Nanobody variants against a bacterial DUF4157 domain-containing protein

The target is a DUF4157 domain-containing protein from bacteria, and the sequence used may represent a single domain. Its site is formed mainly by helices and loops, where tyrosines lie among acidic side chains. All structures and binding outcomes here are computed, and none is measured.

Target sequence: MITFIENWIDETLNNYSSQKQSCSQFSEEFKGFYPLEFLQKCNFVVVNKIPKPDHPSLIDAGLGSFIDEPSDGITYKNTYFIKSGYEQTPSLHFHELVHVLQWNILGVSGFINRYIYELKKYGYDDAPLEVMAYYLEDLYSNNEKPIDVSNYVNQKI

Starting nanobody (VHH) sequence: QLQLVESGGGLVQAGGSMRLSCAASRNSGIYSIGWHRQAPGKQRELVAKINLFGMYYADSVKGRFTISRDNTKNTVYLQMNSLKVEDTAVYYCAAQEIGRYDDYWGQGTQVTVSS

Co-folded model of the target and the binder:
Amino acid sequence: MITFIENWIDETLNNYSSQKQSCSQFSEEFKGFYPLEFLQKCNFVVVNKIPKPDHPSLIDAGLGSFIDEPSDGITYKNTYFIKSGYEQTPSLHFHELVHVLQWNILGVSGFINRYIYELKKYGYDDAPLEVMAYYLEDLYSNNEKPIDVSNYVNQKI
Amino acid sequence: QLQLVESGGGLVQAGGSMRLSCAASRNSGIYSIGWHRQAPGKQRELVAKINLFGMYYADSVKGRFTISRDNTKNTVYLQMNSLKVEDTAVYYCAAQEIGRYDDYWGQGTQVTVSS
């Protein structure tokens, strides 16, 4: 199952490769939270519908609620997808960049295994990976003093 | 679809108190819920919110207003004390769902503080 999910992700990222936009444009907006060196390695794609794997085997594995859950963004590896209309919403970009860091630190298999485990154990709303992203987003949105997001994610993940 | 219904507004004298209620059609999947207000000719502003990580207040109401939540009733309250004429506004309940970046809005309730 992990290999199927990774192959689907890689195929999806390849299909959207010409539509990627660099996150380096956020260097001033996210100064103190995300260094430029990190942002230069991150991309986003604006889409009408958030791409999710929908193969019947994922429903059989208990991921049906993830597939059906509406969302305005999703992150795969170093690229996140955002729904058209939200490309000027900095908090959404900030949130998805936390997930890029989680992907980097856990690795591909590590992230996929952890996220499936969390969805099954806690549900989408309470998954610790999502809660962490919301916590850091909340610091940003409330104009809190910037913290090094990479360091935070490394310590807490 | 999430629905928010405000109640409790009305007329109050300066220095008085009032409690607003916001009944949500459900409790699950809500990341943040709180109150905004819009005075005539002004932009809508955040007054107070409650989320997974705490309670947040605009500086103009800190110490006078208290937000609270009753999970058994799916209701969020705004207790407004030491009311000033400048607190006169339409107060809106607003919520953000987990995974979504549009707010759901109630219809609003008028609060009028007379001197």

Numbering is sequential along each chain and follows no antibody scheme. All substitutions are in the nanobody, and each candidate is compared with its parent, the best design up to that point.

Candidate 1, Y101I in CDR3, is predicted to bind far more weakly. Tyr101 lies against target Tyr86, Ser91, Leu92 and Glu137, hydrogen bonding to Glu137 and, through its backbone, to target Asp72. The variant has no reliable pose, plausibly because isoleucine lacks the ring and hydroxyl that span these residues.

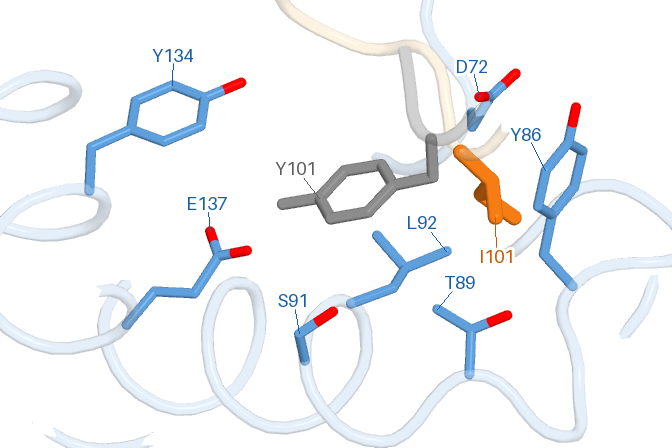
Y101I overlaid on the parent pose near target Tyr86, Leu92 and Glu137, with the old side chain gray, the new one orange and target residues blue. Throughout, dashed lines are the polar contacts of just the one model drawn; a bond that most other predictions lack is treated as absent in the text.

Candidate 2 combines S28R, F53S and R100H, and predicted binding is much weaker. Ser28 in CDR1 only grazes target Asp125, but Phe53 in CDR2 covers target Val131, Tyr134, Tyr135 and Asp138, and Arg100 in CDR3 forms a salt bridge with target Asp72. Losing the ring or the charge could be responsible, although no substitution is isolated.

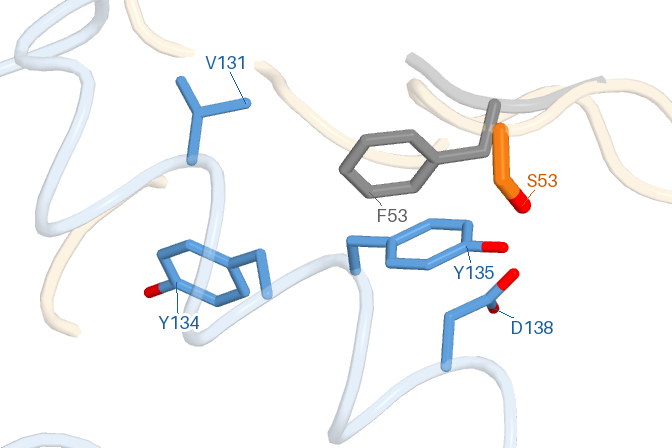
F53S overlaid on the parent pose beside target Val131, Tyr134, Tyr135 and Asp138.

Candidate 3, Y101W, is predicted to bind much more weakly. Tryptophan stays aromatic but is bulkier and has no hydroxyl to offer target Glu137, suggesting that a ring alone is insufficient here.

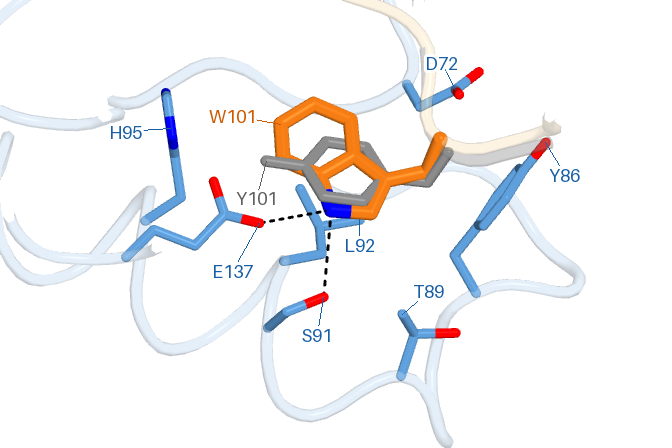
Y101W among target Tyr86, Leu92, His95 and Glu137.

With Y101G, candidate 4 is also expected to bind far more weakly. Glycine removes the side chain that meets target Tyr86, Leu92 and Glu137, and may loosen the backbone that bonds to target Asp72.

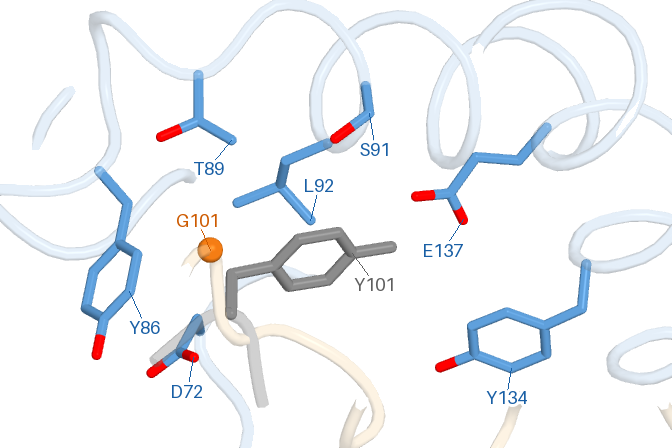
Y101G near target Asp72, Tyr86, Leu92 and Glu137.

Candidate 5 pairs R100E with Y101F and is predicted to bind far more weakly. Arg100 rests on target Pro70 and pairs with target Asp72, although it sits near the like charge of target Lys83. Glutamate might suit that lysine but would repel the aspartate, while phenylalanine forfeits the hydrogen bond to target Glu137. Either loss could matter.

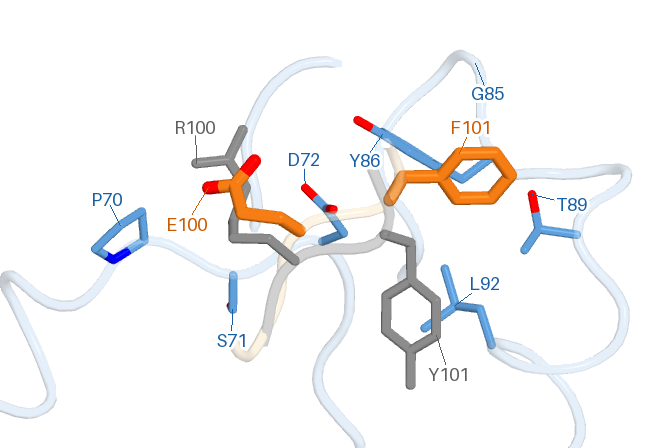
R100E and Y101F overlaid on the parent pose near target Pro70, Asp72 and Tyr86.

For candidate 6, F53Y, modelled binding is much weaker. The only addition is a hydroxyl on the ring lying against target Val131, Tyr134, Tyr135 and Asp138. It may crowd this patch or be costly to bury, but no dependable pose shows which.

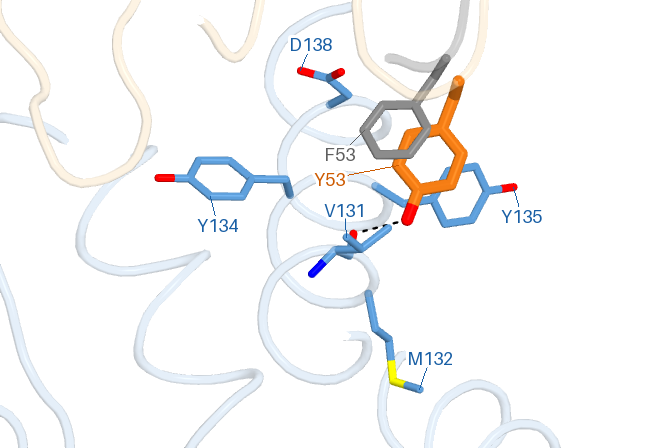
F53Y beside target Val131, Tyr134, Tyr135 and Asp138.

Candidate 7 carries K49H and N51H in CDR2 and is predicted to bind far more weakly. Lys49 forms a salt bridge with target Asp138 and a hydrogen bond with target Asn142, while Asn51 bonds to the same aspartate. Two largely neutral rings probably cannot reproduce this network.

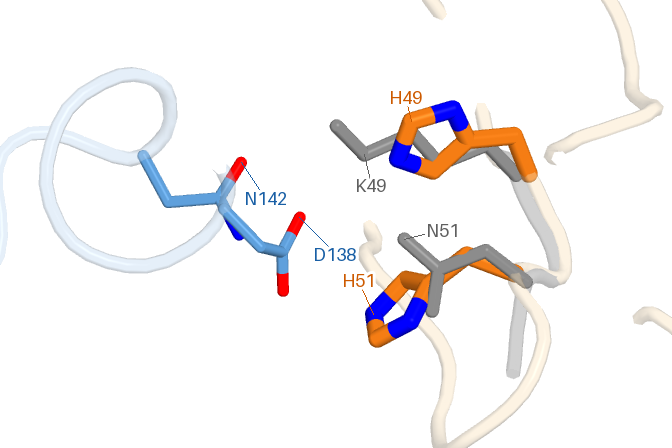
K49H and N51H overlaid on the parent pose at target Asp138 and Asn142.

In candidate 8, the CDR3 substitutions I98N and D102V greatly weaken predicted binding. Ile98 contacts target Tyr124, Asp125 and Tyr134, and Asp102 hydrogen bonds to target Tyr86. Asparagine offers less nonpolar surface and the valine side chain cannot hydrogen bond, so both may contribute.

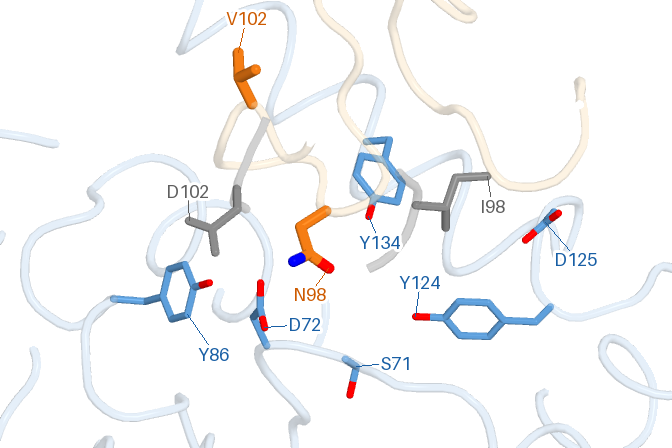
I98N and D102V overlaid on the parent pose near target Tyr86, Tyr124, Asp125 and Tyr134.

Candidate 9, with K49H, Y56E and G99M, is predicted to bind much more weakly. Lys49 and Tyr56 in CDR2 both engage target Asp138, so the first two substitutions remove its partners and bring an acid nearby. Gly99 in CDR3 makes backbone hydrogen bonds to target Asp72 and Tyr134, a close approach that a side chain might obstruct. These effects cannot be separated.

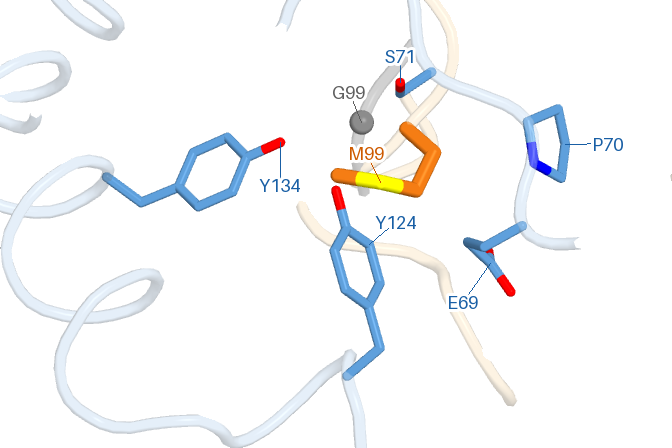
G99M overlaid on the parent pose near target Pro70, Ser71, Tyr124 and Tyr134.

Candidate 10, Y31H in CDR1, is predicted to bind more tightly and replaces the starting design as parent. Both the old and new rings rest against target Tyr134, so this contact does not explain the gain.

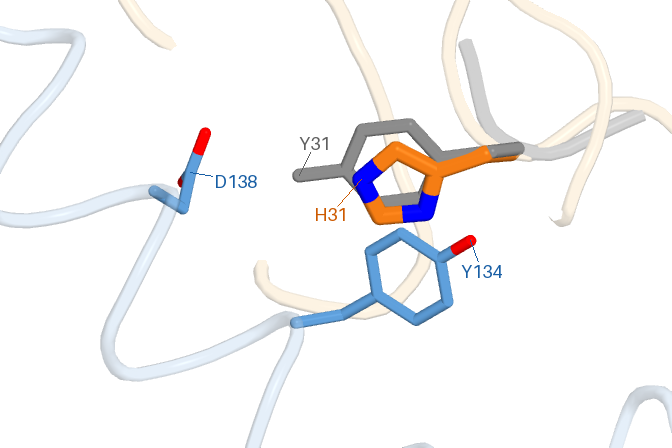
Y31H beside target Tyr134 and Asp138.

Candidate 11 adds H31F and G99Y, and is expected to bind far more weakly. Phenylalanine replaces the polar ring beside target Tyr134, while tyrosine adds bulk where the CDR3 backbone meets the target. Crowding at position 99 would fit candidate 9 too, but neither tests it alone.

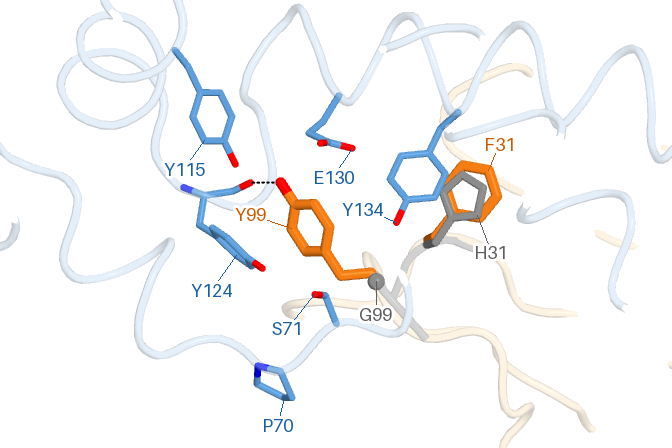
H31F and G99Y near target Pro70, Tyr115, Tyr124 and Tyr134.

Candidate 12 combines H31R, K49P and Y56S, is predicted to bind more tightly, and becomes the parent. Arg31 keeps the contact with target Tyr134 and adds salt bridges to target Glu137 and Asp138. Pro49 gives up the lysine's polar bonds and simply touches target Asn142. Where Tyr56 in the parent only leaned on that asparagine, Ser56 hydrogen bonds to it and to target Glu144.

Neighbouring binder residues also shift. Asn51 moves its hydrogen bond from target Asp138 to Asn142, Leu52 meets target Tyr134, and Phe53 leaves target Val131 and Tyr134. Arginine plausibly takes over charge pairing from lysine, but the gain belongs to the three substitutions together.

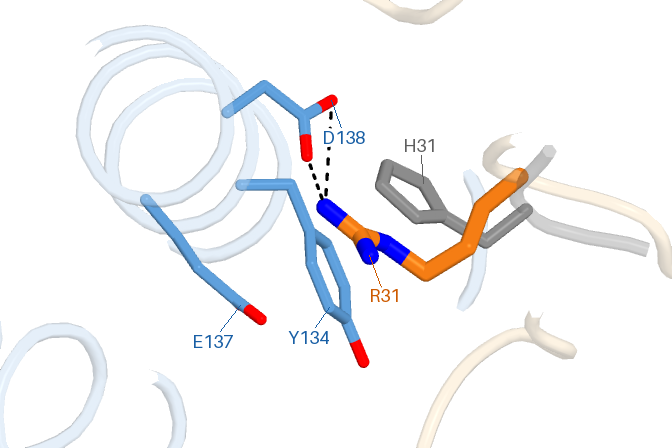
H31R beside target Tyr134, Glu137 and Asp138.

With F53P, candidate 13 is predicted to bind far more weakly. Phe53 now lies across target Tyr135, Asp138, Leu139 and Glu144. Proline probably covers too little of this surface and may distort CDR2.

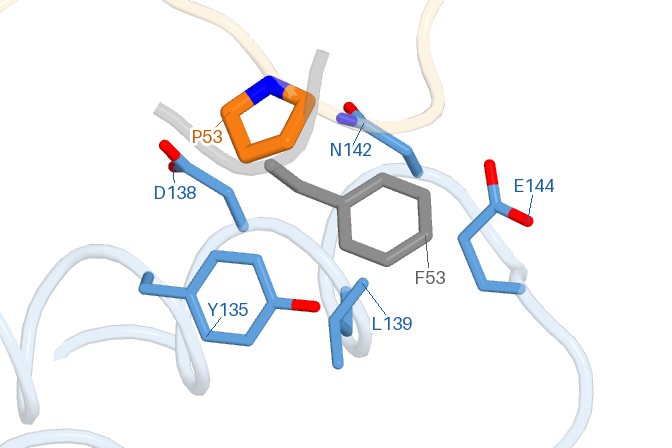
F53P near target Tyr135, Asp138, Leu139 and Glu144.

Candidate 14, R31Y with S56Y, is predicted to bind much more weakly. It removes the salt bridges to target Glu137 and Asp138 and the serine that bonds to target Asn142 and Glu144. The sequence differs from the start only by Pro49, yet has no reliable pose, suggesting that the acidic patch needs a positive partner at binder position 31 or 49.

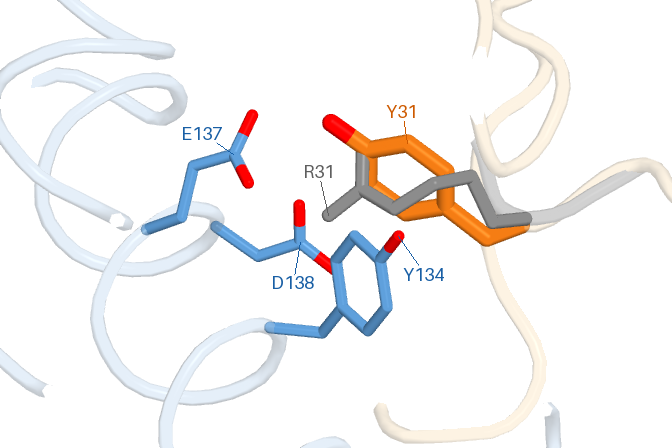
R31Y overlaid on the parent pose beside target Tyr134, Glu137 and Asp138.

Candidate 15 carries F53I, S56K and D102S, and modelled binding is weaker. Ile53 reaches the same four target residues as phenylalanine. Lys56 bonds to the backbone of target Asn142 but loses the bond to target Glu144, and Ser102 only brushes target Tyr86, where aspartate made a hydrogen bond. These losses may outweigh a bond gained between the backbone of binder Gly29 and target Asp125.

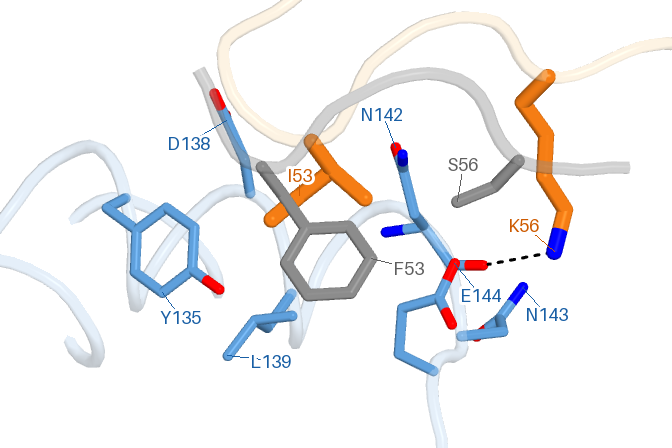
F53I and S56K near target Tyr135, Leu139, Asn142 and Glu144.

Candidate 16, P49K with L52M, is predicted to bind more tightly and is carried forward. The restored Lys49 only skims target Ser141 and Asn142, without its earlier salt bridge. Met52, like leucine, contacts target Tyr134 and bonds through its backbone to target Asp138. Meanwhile, binder Arg31 loses its bridge to that aspartate and binder Ser56 loses both hydrogen bonds, so the contacts leave the improvement unexplained.

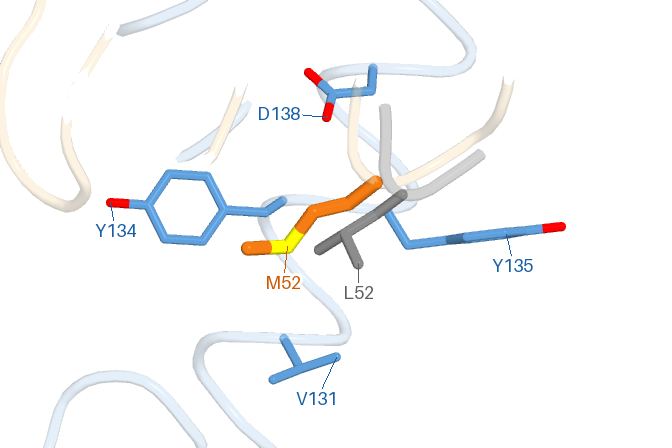
L52M beside target Val131, Tyr134, Tyr135 and Asp138.

Candidate 16 is the best design overall. It differs from the start by Y31R, L52M and Y56S, has a confidently modelled interface, and is predicted to bind far more tightly than the starting nanobody.

Final sequence: QLQLVESGGGLVQAGGSMRLSCAASRNSGIRSIGWHRQAPGKQRELVAKINMFGMSYADSVKGRFTISRDNTKNTVYLQMNSLKVEDTAVYYCAAQEIGRYDDYWGQGTQVTVSS

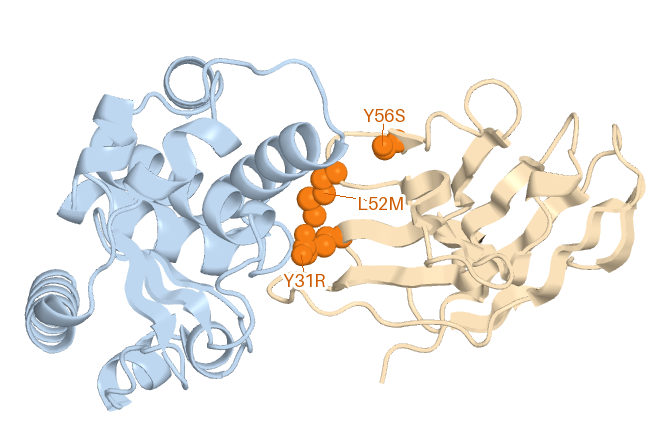
The final complex, with the target pale blue, the binder pale orange and side chains differing from the start as orange spheres.

The predictions favor keeping CDR3 intact against this target. The clearest preference is for Tyr101, whose ring and hydroxyl combine packing with a bond to target Glu137; isoleucine, tryptophan and glycine all fare much worse. Nonpolar Ile98, small Gly99, positive Arg100 and hydrogen-bonding Asp102 also appear useful, although their evidence comes only from combined substitutions.

In CDR1 and CDR2, the predictions favor phenylalanine at 53 and a positive side chain near target Glu137 and Asp138, supplied in the best design by Arg31. These are accompanied by polar Asn51, a nonpolar residue at 52 against target Tyr134, and a small polar serine at 56. The changes to avoid are replacing Tyr101, placing tyrosine or proline at 53 and, less certainly, adding bulk at 99 or leaving the target's acidic residues without positive partners.